Sequence changes in a minibinder against an N-acetyltransferase family protein

The target was an N-acetyltransferase family protein from Corticibacter populi.

Target sequence: MIPCNAEAHGDAVLEIFNDAIANTTASYDERLHTEESIRRWFDAKQGAGCPVIAAIDTTSGELLGFAAYGPFRTQSGYRLTVEHSVYVHQRQRGKGLGRALLQRLLELARAQGLHLMVGVIDMANQPSIALHAQLGFSHAGTLRQAGAKFGRWLDVGFFQYLLDQDEAPRPAPANP

Starting binder sequence: MKRRKIELVVPITLKNEKSGERLDVQLIFPFYENEDGEVEFLDEESEKEIERLRELRRRLLRR

Predicted starting complex, target first:
């Protein structure tokens, strides 16, 4: 089995990422990725100790989608909070693959001892909102007109999933 | 009746924060795309993988 990374799936990842940028609000980026910027994206996930997971057709080897989470914000008080990203090839959408990927991210984040997962969603994207509700995310708030894409303002919704019921956070790791 | 077999390939690192001990794990979740083009999990196989992950985490944290 080959993990999802820039070396194994670079062209397929580029195609999927750039379709999301060009044609959807699943990404708020407006610049297309290059081979180098995708490598940096993978390096950042690896550096944060966060997984990149892949859905692969076992007969053809085709990458159908991929997903990851990473730090929600950089300050150390956010160390137990992650934000997810899920990308599905345009011809594979509408089949439940995004839900499968996100459900596994929740399980992985729990196994890594993380406390909160955040989804950041265009409030006009009703299918994504419904999917998050089905998986148990709660709507935490909306920032009106916080995003801009396709010549219009985007109301940006924040959705959250508490991964554990701990009453107190684990202490920050000591310096080596 | 054609069913397309799909795998979610999941590399993950588990860490014991107290000891600094790490365990690299690869999980694989098989499922199918059915005739209607919808994803169906193999629930028994998926449950086995999740339980394997939980057990590995418990053992790592006991150290």
């Amino acid at each position: 089995m080959i993990p999802c990374n820039a070396e194994a799936h670079g062209d397929a990842v580029l195609e999927i990422f750039n379709d999301a940028i060009a044609n959807t609000t699943a990404s708020y980026d407006e610049r297309l990725h290059t081979e180098e910027s995708i490598r940096r994206w993978f390096d950042a996930k690896q550096g944060a100790g966060c997984p990149v997971i892949a859905a692969i057709d076992t007969t053809s080897g085709e990458l159908l989608g991929f997903a990851a989470y990473g730090p929600f914000r950089t300050q150390s008080g956010y160390r137990l909070t992650v934000e997810h990203s899920v990308y599905v090839h345009q011809r594979q959408r509408g089949k439940g693959l995004g839900r499968a990927l996100l459900q596994r991210l929740l399980e992985l984040a729990r196994a890594q001892g993380l406390h909160l997962m955040v989804g950041v969603i265009d409030m006009a994207n009703q299918p994504s909102i419904a999917l998050h509700a089905q998986l148990g995310f709660s709507h935490a708030g909306t920032l009106r007109q916080a995003g801009a894409k396709f010549g219009r303002w985007l109301d940006v919704g924040f959705f959250q999933y508490l991964l554990d019921q701990d009453e107190a956070p684990r202490p920050a790791p000591a310096n080596p | 009746m054609k069913r397309r077999k799909i795998e979610l390939v999941v590399p993950i690192t588990l860490k014991n924060e107290k000891s600094g001990e790490r365990l690299d794990v690869q999980l694989i979740f098989p499922f199918y795309e059915n005739e209607d083009g919808e994803v169906e999990f193999l629930d028994e196989e998926s449950e086995k993988e999740i339980e394997r992950l939980r057990e590995l985490r418990r053992r790592l944290l006991r150290r």

All structures and binding effects here were computed rather than measured, and may be mistaken.

The first design changed F to Y at position 41, in the binder's third strand, and was predicted to be neutral. F41 had packed against target helix residues A100 and R104. Y41 kept A100, exchanged R104 for Q103 and added a hydrogen bond to the A100 backbone, with no net benefit. The starting sequence remained the parent.

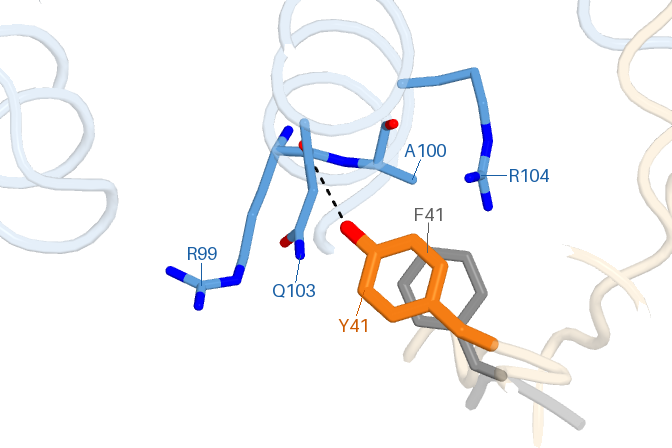
F to Y at position 41 near target A100, Q103 and R104, with the old side chain gray, the new one orange and target residues blue. These views use one predicted model apiece and draw its polar contacts as dashes; some don't hold up in repeat predictions, and the text doesn't count them.

Changing P to S at position 11, in the first strand, had a large positive predicted effect. P11 had rested on target P3. S11 instead packed on target C4, hydrogen-bonded to its backbone, and formed a backbone-to-backbone hydrogen bond with target V52. Proline has no amide hydrogen to donate, so replacing it probably let the binder strand pair further along the target strand. This design became the parent.

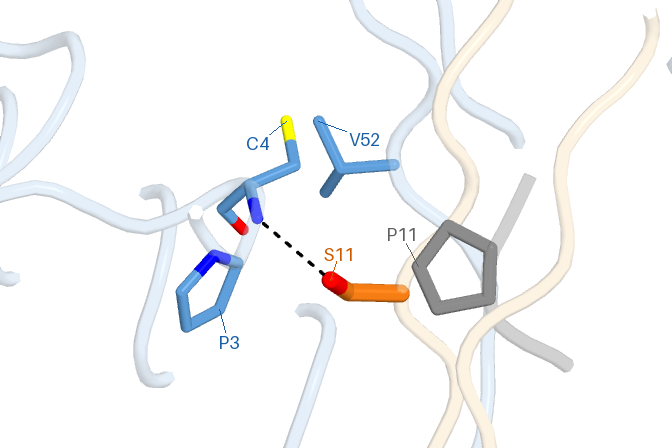
P to S at position 11, beside target P3, C4 and V52.

The next design combined I to A at position 6, E to P at position 7 and R to K at position 22. Computed binding went down sharply, and no reliable pose emerged. In the parent's first strand, I6 had packed on target L64, while E7 had paired with the backbone of target I56 and lain against T58. R22, in the second strand, had only grazed target Q46. Alanine could have weakened the packing and proline could have broken the pairing, but the effects were not separated. The changes were dropped.

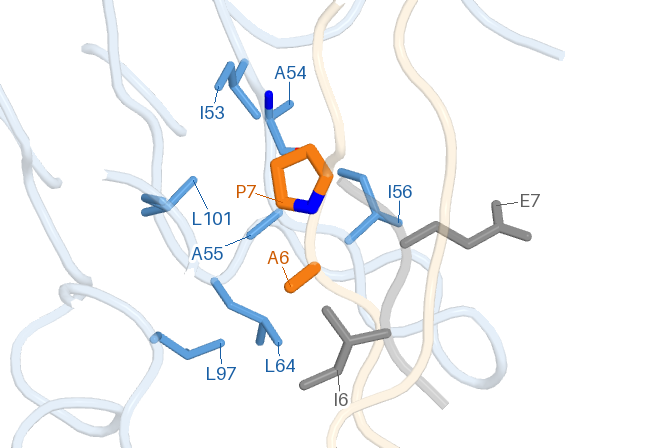
I to A at position 6 and E to P at position 7, laid onto the parent's pose near target A55, I56 and L64.

V to Y at position 10 was predicted to be strongly deleterious. V10, in the first strand, had sat against target I53 and L108, whereas the variant could not be placed with confidence. The hydrophobic space between the target's strand and helix was probably too tight for tyrosine. V10 was kept.

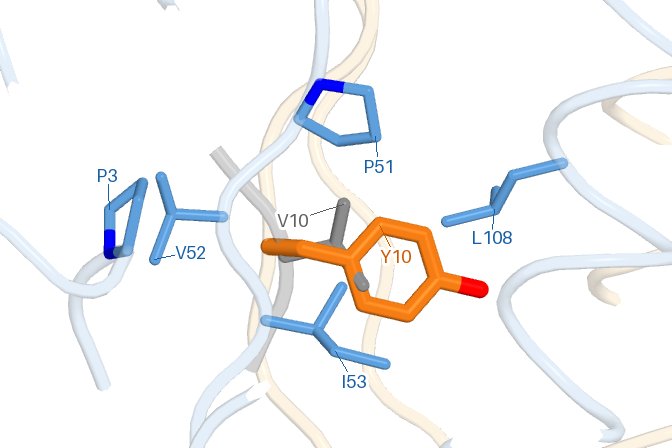
V to Y at position 10, with target V52, I53 and L108.

With E to A at position 7, computed binding went down. A7 preserved the backbone hydrogen bond to target I56 but no longer packed on T58, suggesting that the longer side chain contributed beyond strand pairing. The parent stayed as it was.

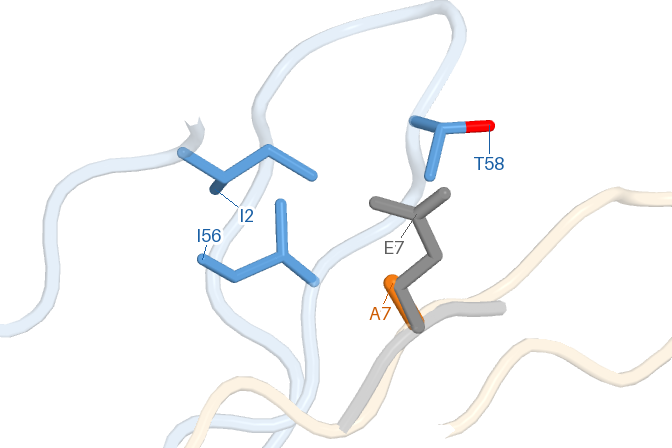
E to A at position 7, near target I56 and T58.

For L to I at position 53, in the binder's helix, the predicted effect was negative. L53 had packed on target A111, which I53 hardly reached. Isoleucine branches closer to the backbone and may have fitted the gap between the helices less well. It was not adopted.

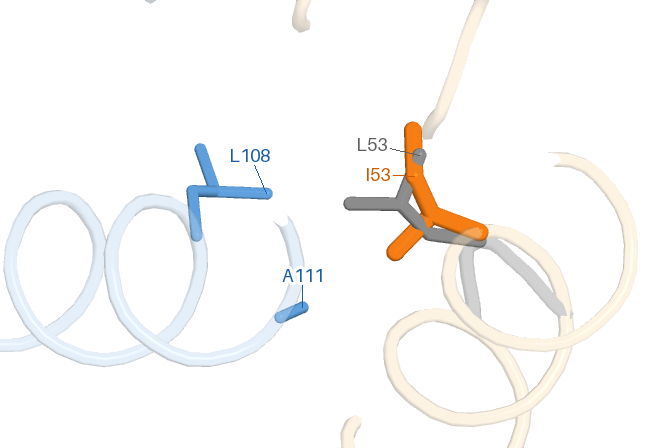
L to I at position 53, opposite target L108 and A111.

F to W at position 41 was predicted to be beneficial. W41 contacted the same target residues as F41, A100 and R104, and its larger ring may have covered them more fully. Elsewhere, binder G37 gained a backbone hydrogen bond with target G96 and binder I6 packed on target A55, although binder F31 lost target L97. This design became the parent.

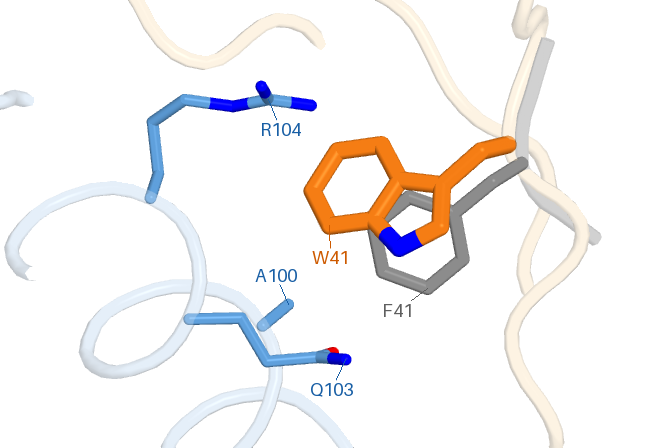
F to W at position 41, alongside target A100, Q103 and R104.

Q to E at position 26, in the second strand, left computed binding about level. Both side chains packed on target M1 and P3, so this site by the target's N-terminus seemed indifferent to the added charge. Q26 was retained.

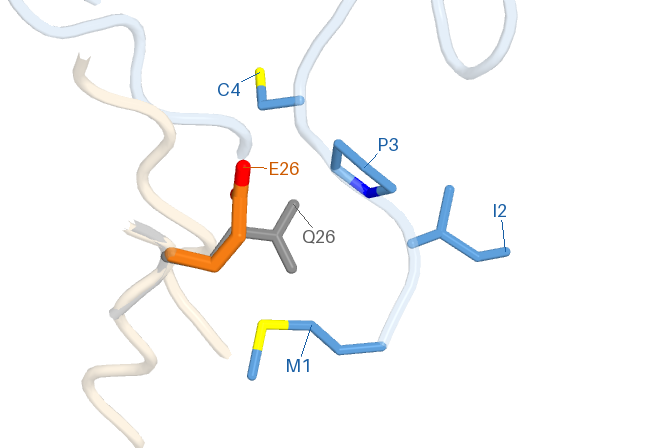
Q to E at position 26, next to target M1, I2 and P3.

V to I at position 9, I to M at position 50 and L to F at position 53 were made together, and computed binding went up. In the first strand, I9 kept the backbone pairing with target A54 and added packing on I56. In the binder's helix, M50 lay on target E107 as I50 had, while F53 extended from target A111 to L108 and Q112. Binder T13 also gained a hydrogen bond to target Q46. Broader hydrophobic packing was a plausible cause, though no single change could be credited. All three passed into the new parent.

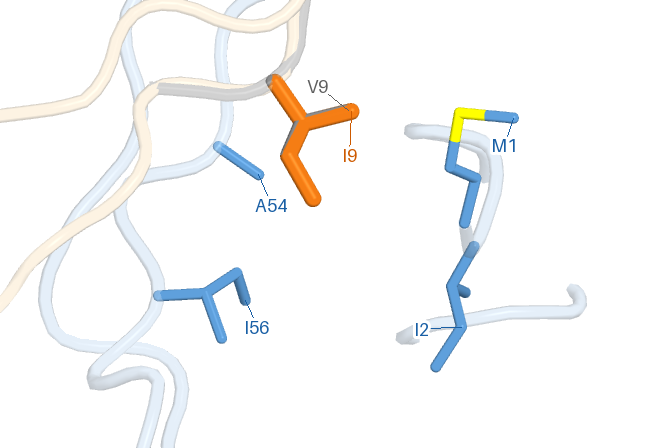
V to I at position 9, with target A54 and I56.

The predicted effect was negative for a design with L to H at position 14, W to F at position 41 and S to F at position 46. In the first strand, H14 lost the faint contact of L14 with target Q112. F41 touched target Q103 and R104 as well as A100, the only partner of W41 in this parent. In the binder's helix, S46 had skimmed target R104, whereas F46 packed on R104 and E107. However, binder M50 lost target E107, and binder I12 lost target G49 and C50. The new ring at 46 may have displaced useful packing, and the earlier benefit of tryptophan was given up, but neither cause was isolated. The design was discarded.

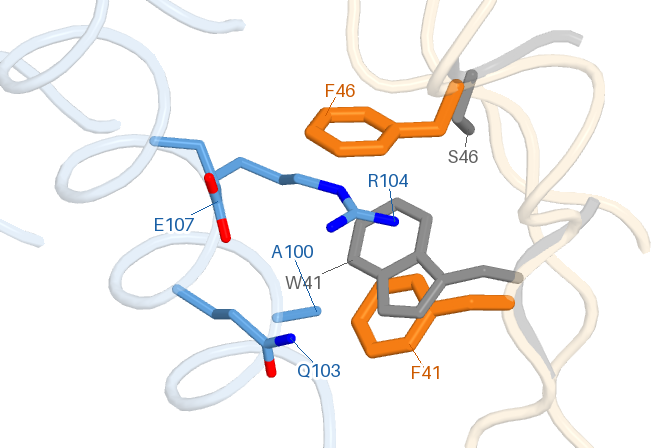
W to F at position 41 and S to F at position 46, near target A100, Q103, R104 and E107.

K to R at position 18, Q to E at position 26 and S to T at position 46 were jointly predicted to be neutral. Loop position 18 had no lasting target contact with either side chain, and T46 only brushed target R104, as S46 had. E26 lost the hydrogen bond that Q26 made to the target I2 backbone in this parent, with no evident cost. None was carried forward.

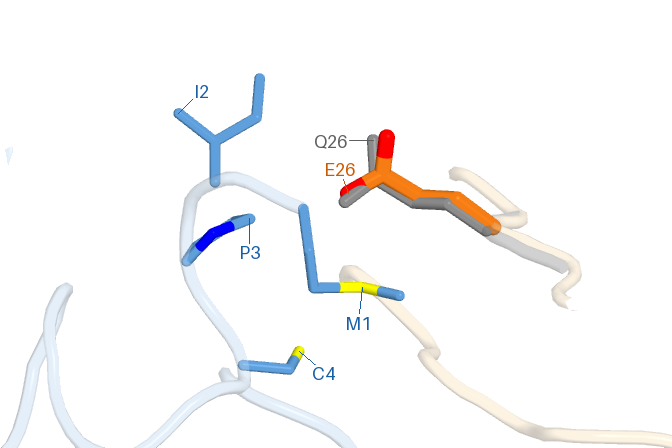
Q to E at position 26, by target M1, I2 and P3.

Computed binding barely moved with I to V at position 12, K to R at position 18 and R to A at position 62. In the first strand, I12 had packed on target loop residues G49, C50 and P51, and the shorter V12 still reached C50 and P51. Position 18 and position 62, at the end of the binder's helix, made no persistent contact before or after. The parent was unchanged.

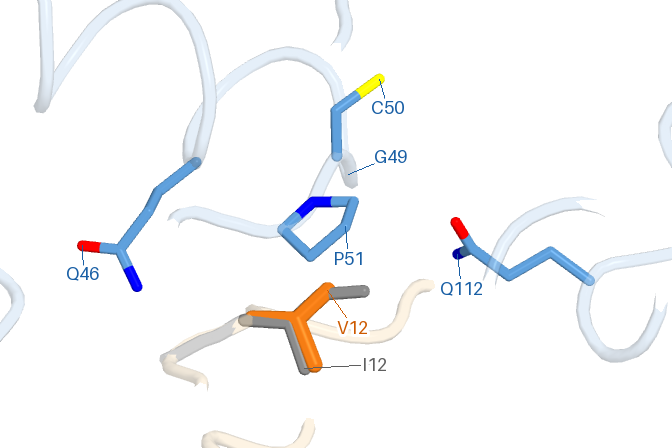
I to V at position 12, against target G49, C50 and P51.

L to R at position 8, in the first strand, had a large negative predicted effect. L8 had nestled among target I53, A55, L101 and R104. The variant took a different pose, with R8 only glancing off target A133, G136 and S138. Placing a charge in a mostly hydrophobic pocket, next to another arginine, was probably too costly. L8 was kept.

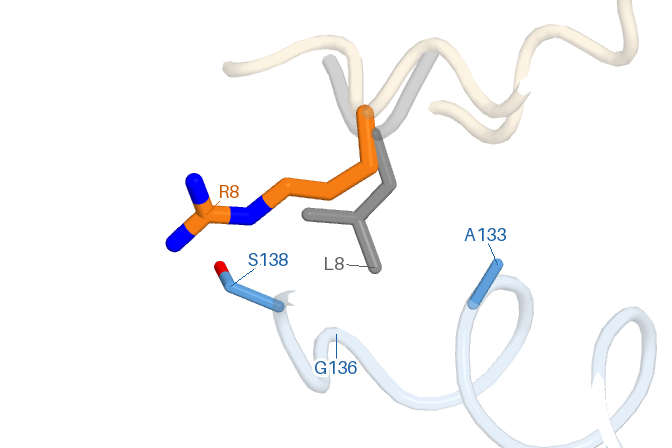
L to R at position 8, with the parent binder laid onto the new pose near target A133, G136 and S138.

Q to E at position 26, made alone on the current parent, was predicted to be neutral. The hydrogen bond to the target I2 backbone gave way to a slight touch on P3, which suggested that this bond contributed little. Q26 stayed.

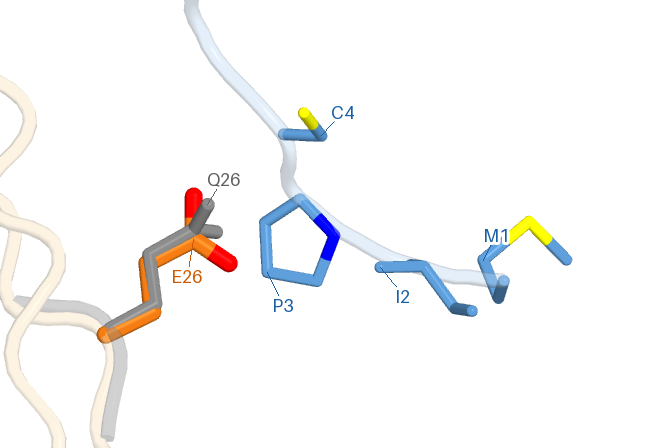
Q to E at position 26, close to target I2 and P3.

Combining I to V at position 12, K to I at position 15 and R to E at position 59 had no clear predicted effect. V12 again held target C50 and P51 but not G49. That residue was now contacted by I15 in the first strand, where K15 had lacked a stable partner. Helix position 59 had no regular target contact with either charge. The changes were not kept.

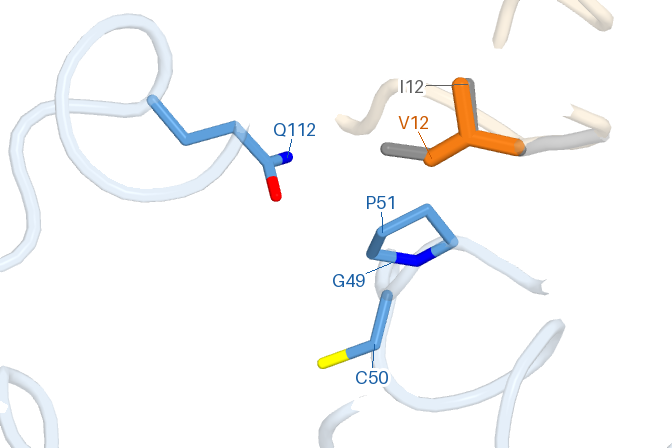
I to V at position 12, with target G49, C50 and P51.

K to I at position 15 on its own left computed binding essentially unchanged. Unlike K15, I15 lightly touched target Q46 through G49, but apparently buried too little surface to matter. The parent was retained.

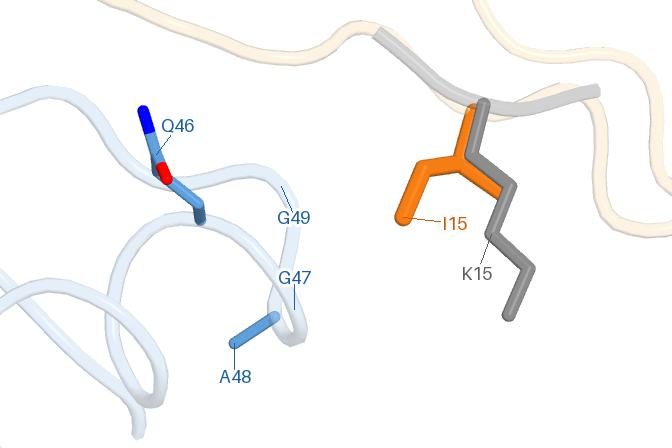
K to I at position 15, near target Q46, G47, A48 and G49.

I to Y at position 12 was predicted to be deleterious. Y12 kept target C50 and P51 and lost G49, but so had valine in designs that were neutral. More telling, binder S11 lost its packing on target C4, and binder F53 lost target L108 and Q112. The bulky ring may have disturbed the neighboring interface. I12 was kept.

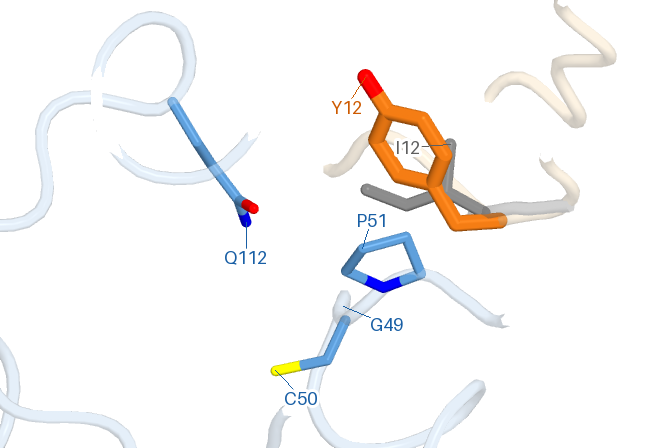
I to Y at position 12, beside target G49, C50, P51 and Q112.

The best design overall carried V to I at position 9, P to S at position 11, F to W at position 41, I to M at position 50 and L to F at position 53. Its computed binding was far above that of the start, and its interface was predicted with confidence.

Final binder sequence: MKRRKIELIVSITLKNEKSGERLDVQLIFPFYENEDGEVEWLDEESEKEMERFRELRRRLLRR

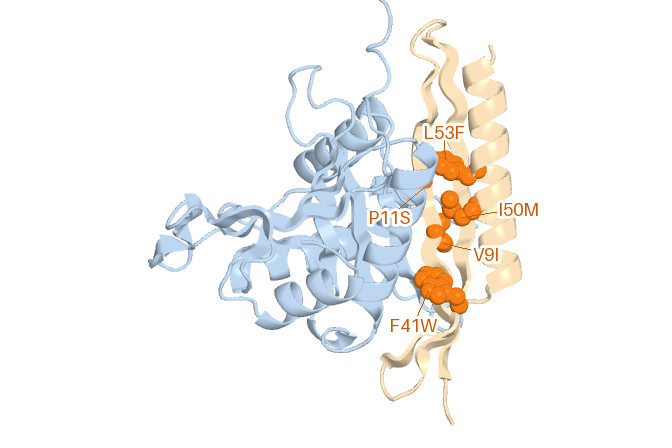
The final complex, with the target pale blue, the binder pale orange and side chains that differ from the start as orange spheres.

The predictions favored a binder whose first strand paired with target V52 to T58 through the backbone at positions 5, 7, 9 and 11, with serine rather than proline at 11. Along that strand they favored glutamate over alanine at 7, leucine in the hydrophobic pocket at 8, and compact aliphatic residues at 10 and 12. Against the target helix running from G96 to Q112, they favored tryptophan at binder position 41. Phenylalanine at 53 and methionine at 50 on that helix, along with isoleucine at 9 in the strand, were supported only as a group. Binder positions 15, 18, 26, 59 and 62 tolerated the changes tried. The predictions argued against arginine at 8, tyrosine at 10 or 12, isoleucine at 53 and, less certainly, proline within the paired strand at 7.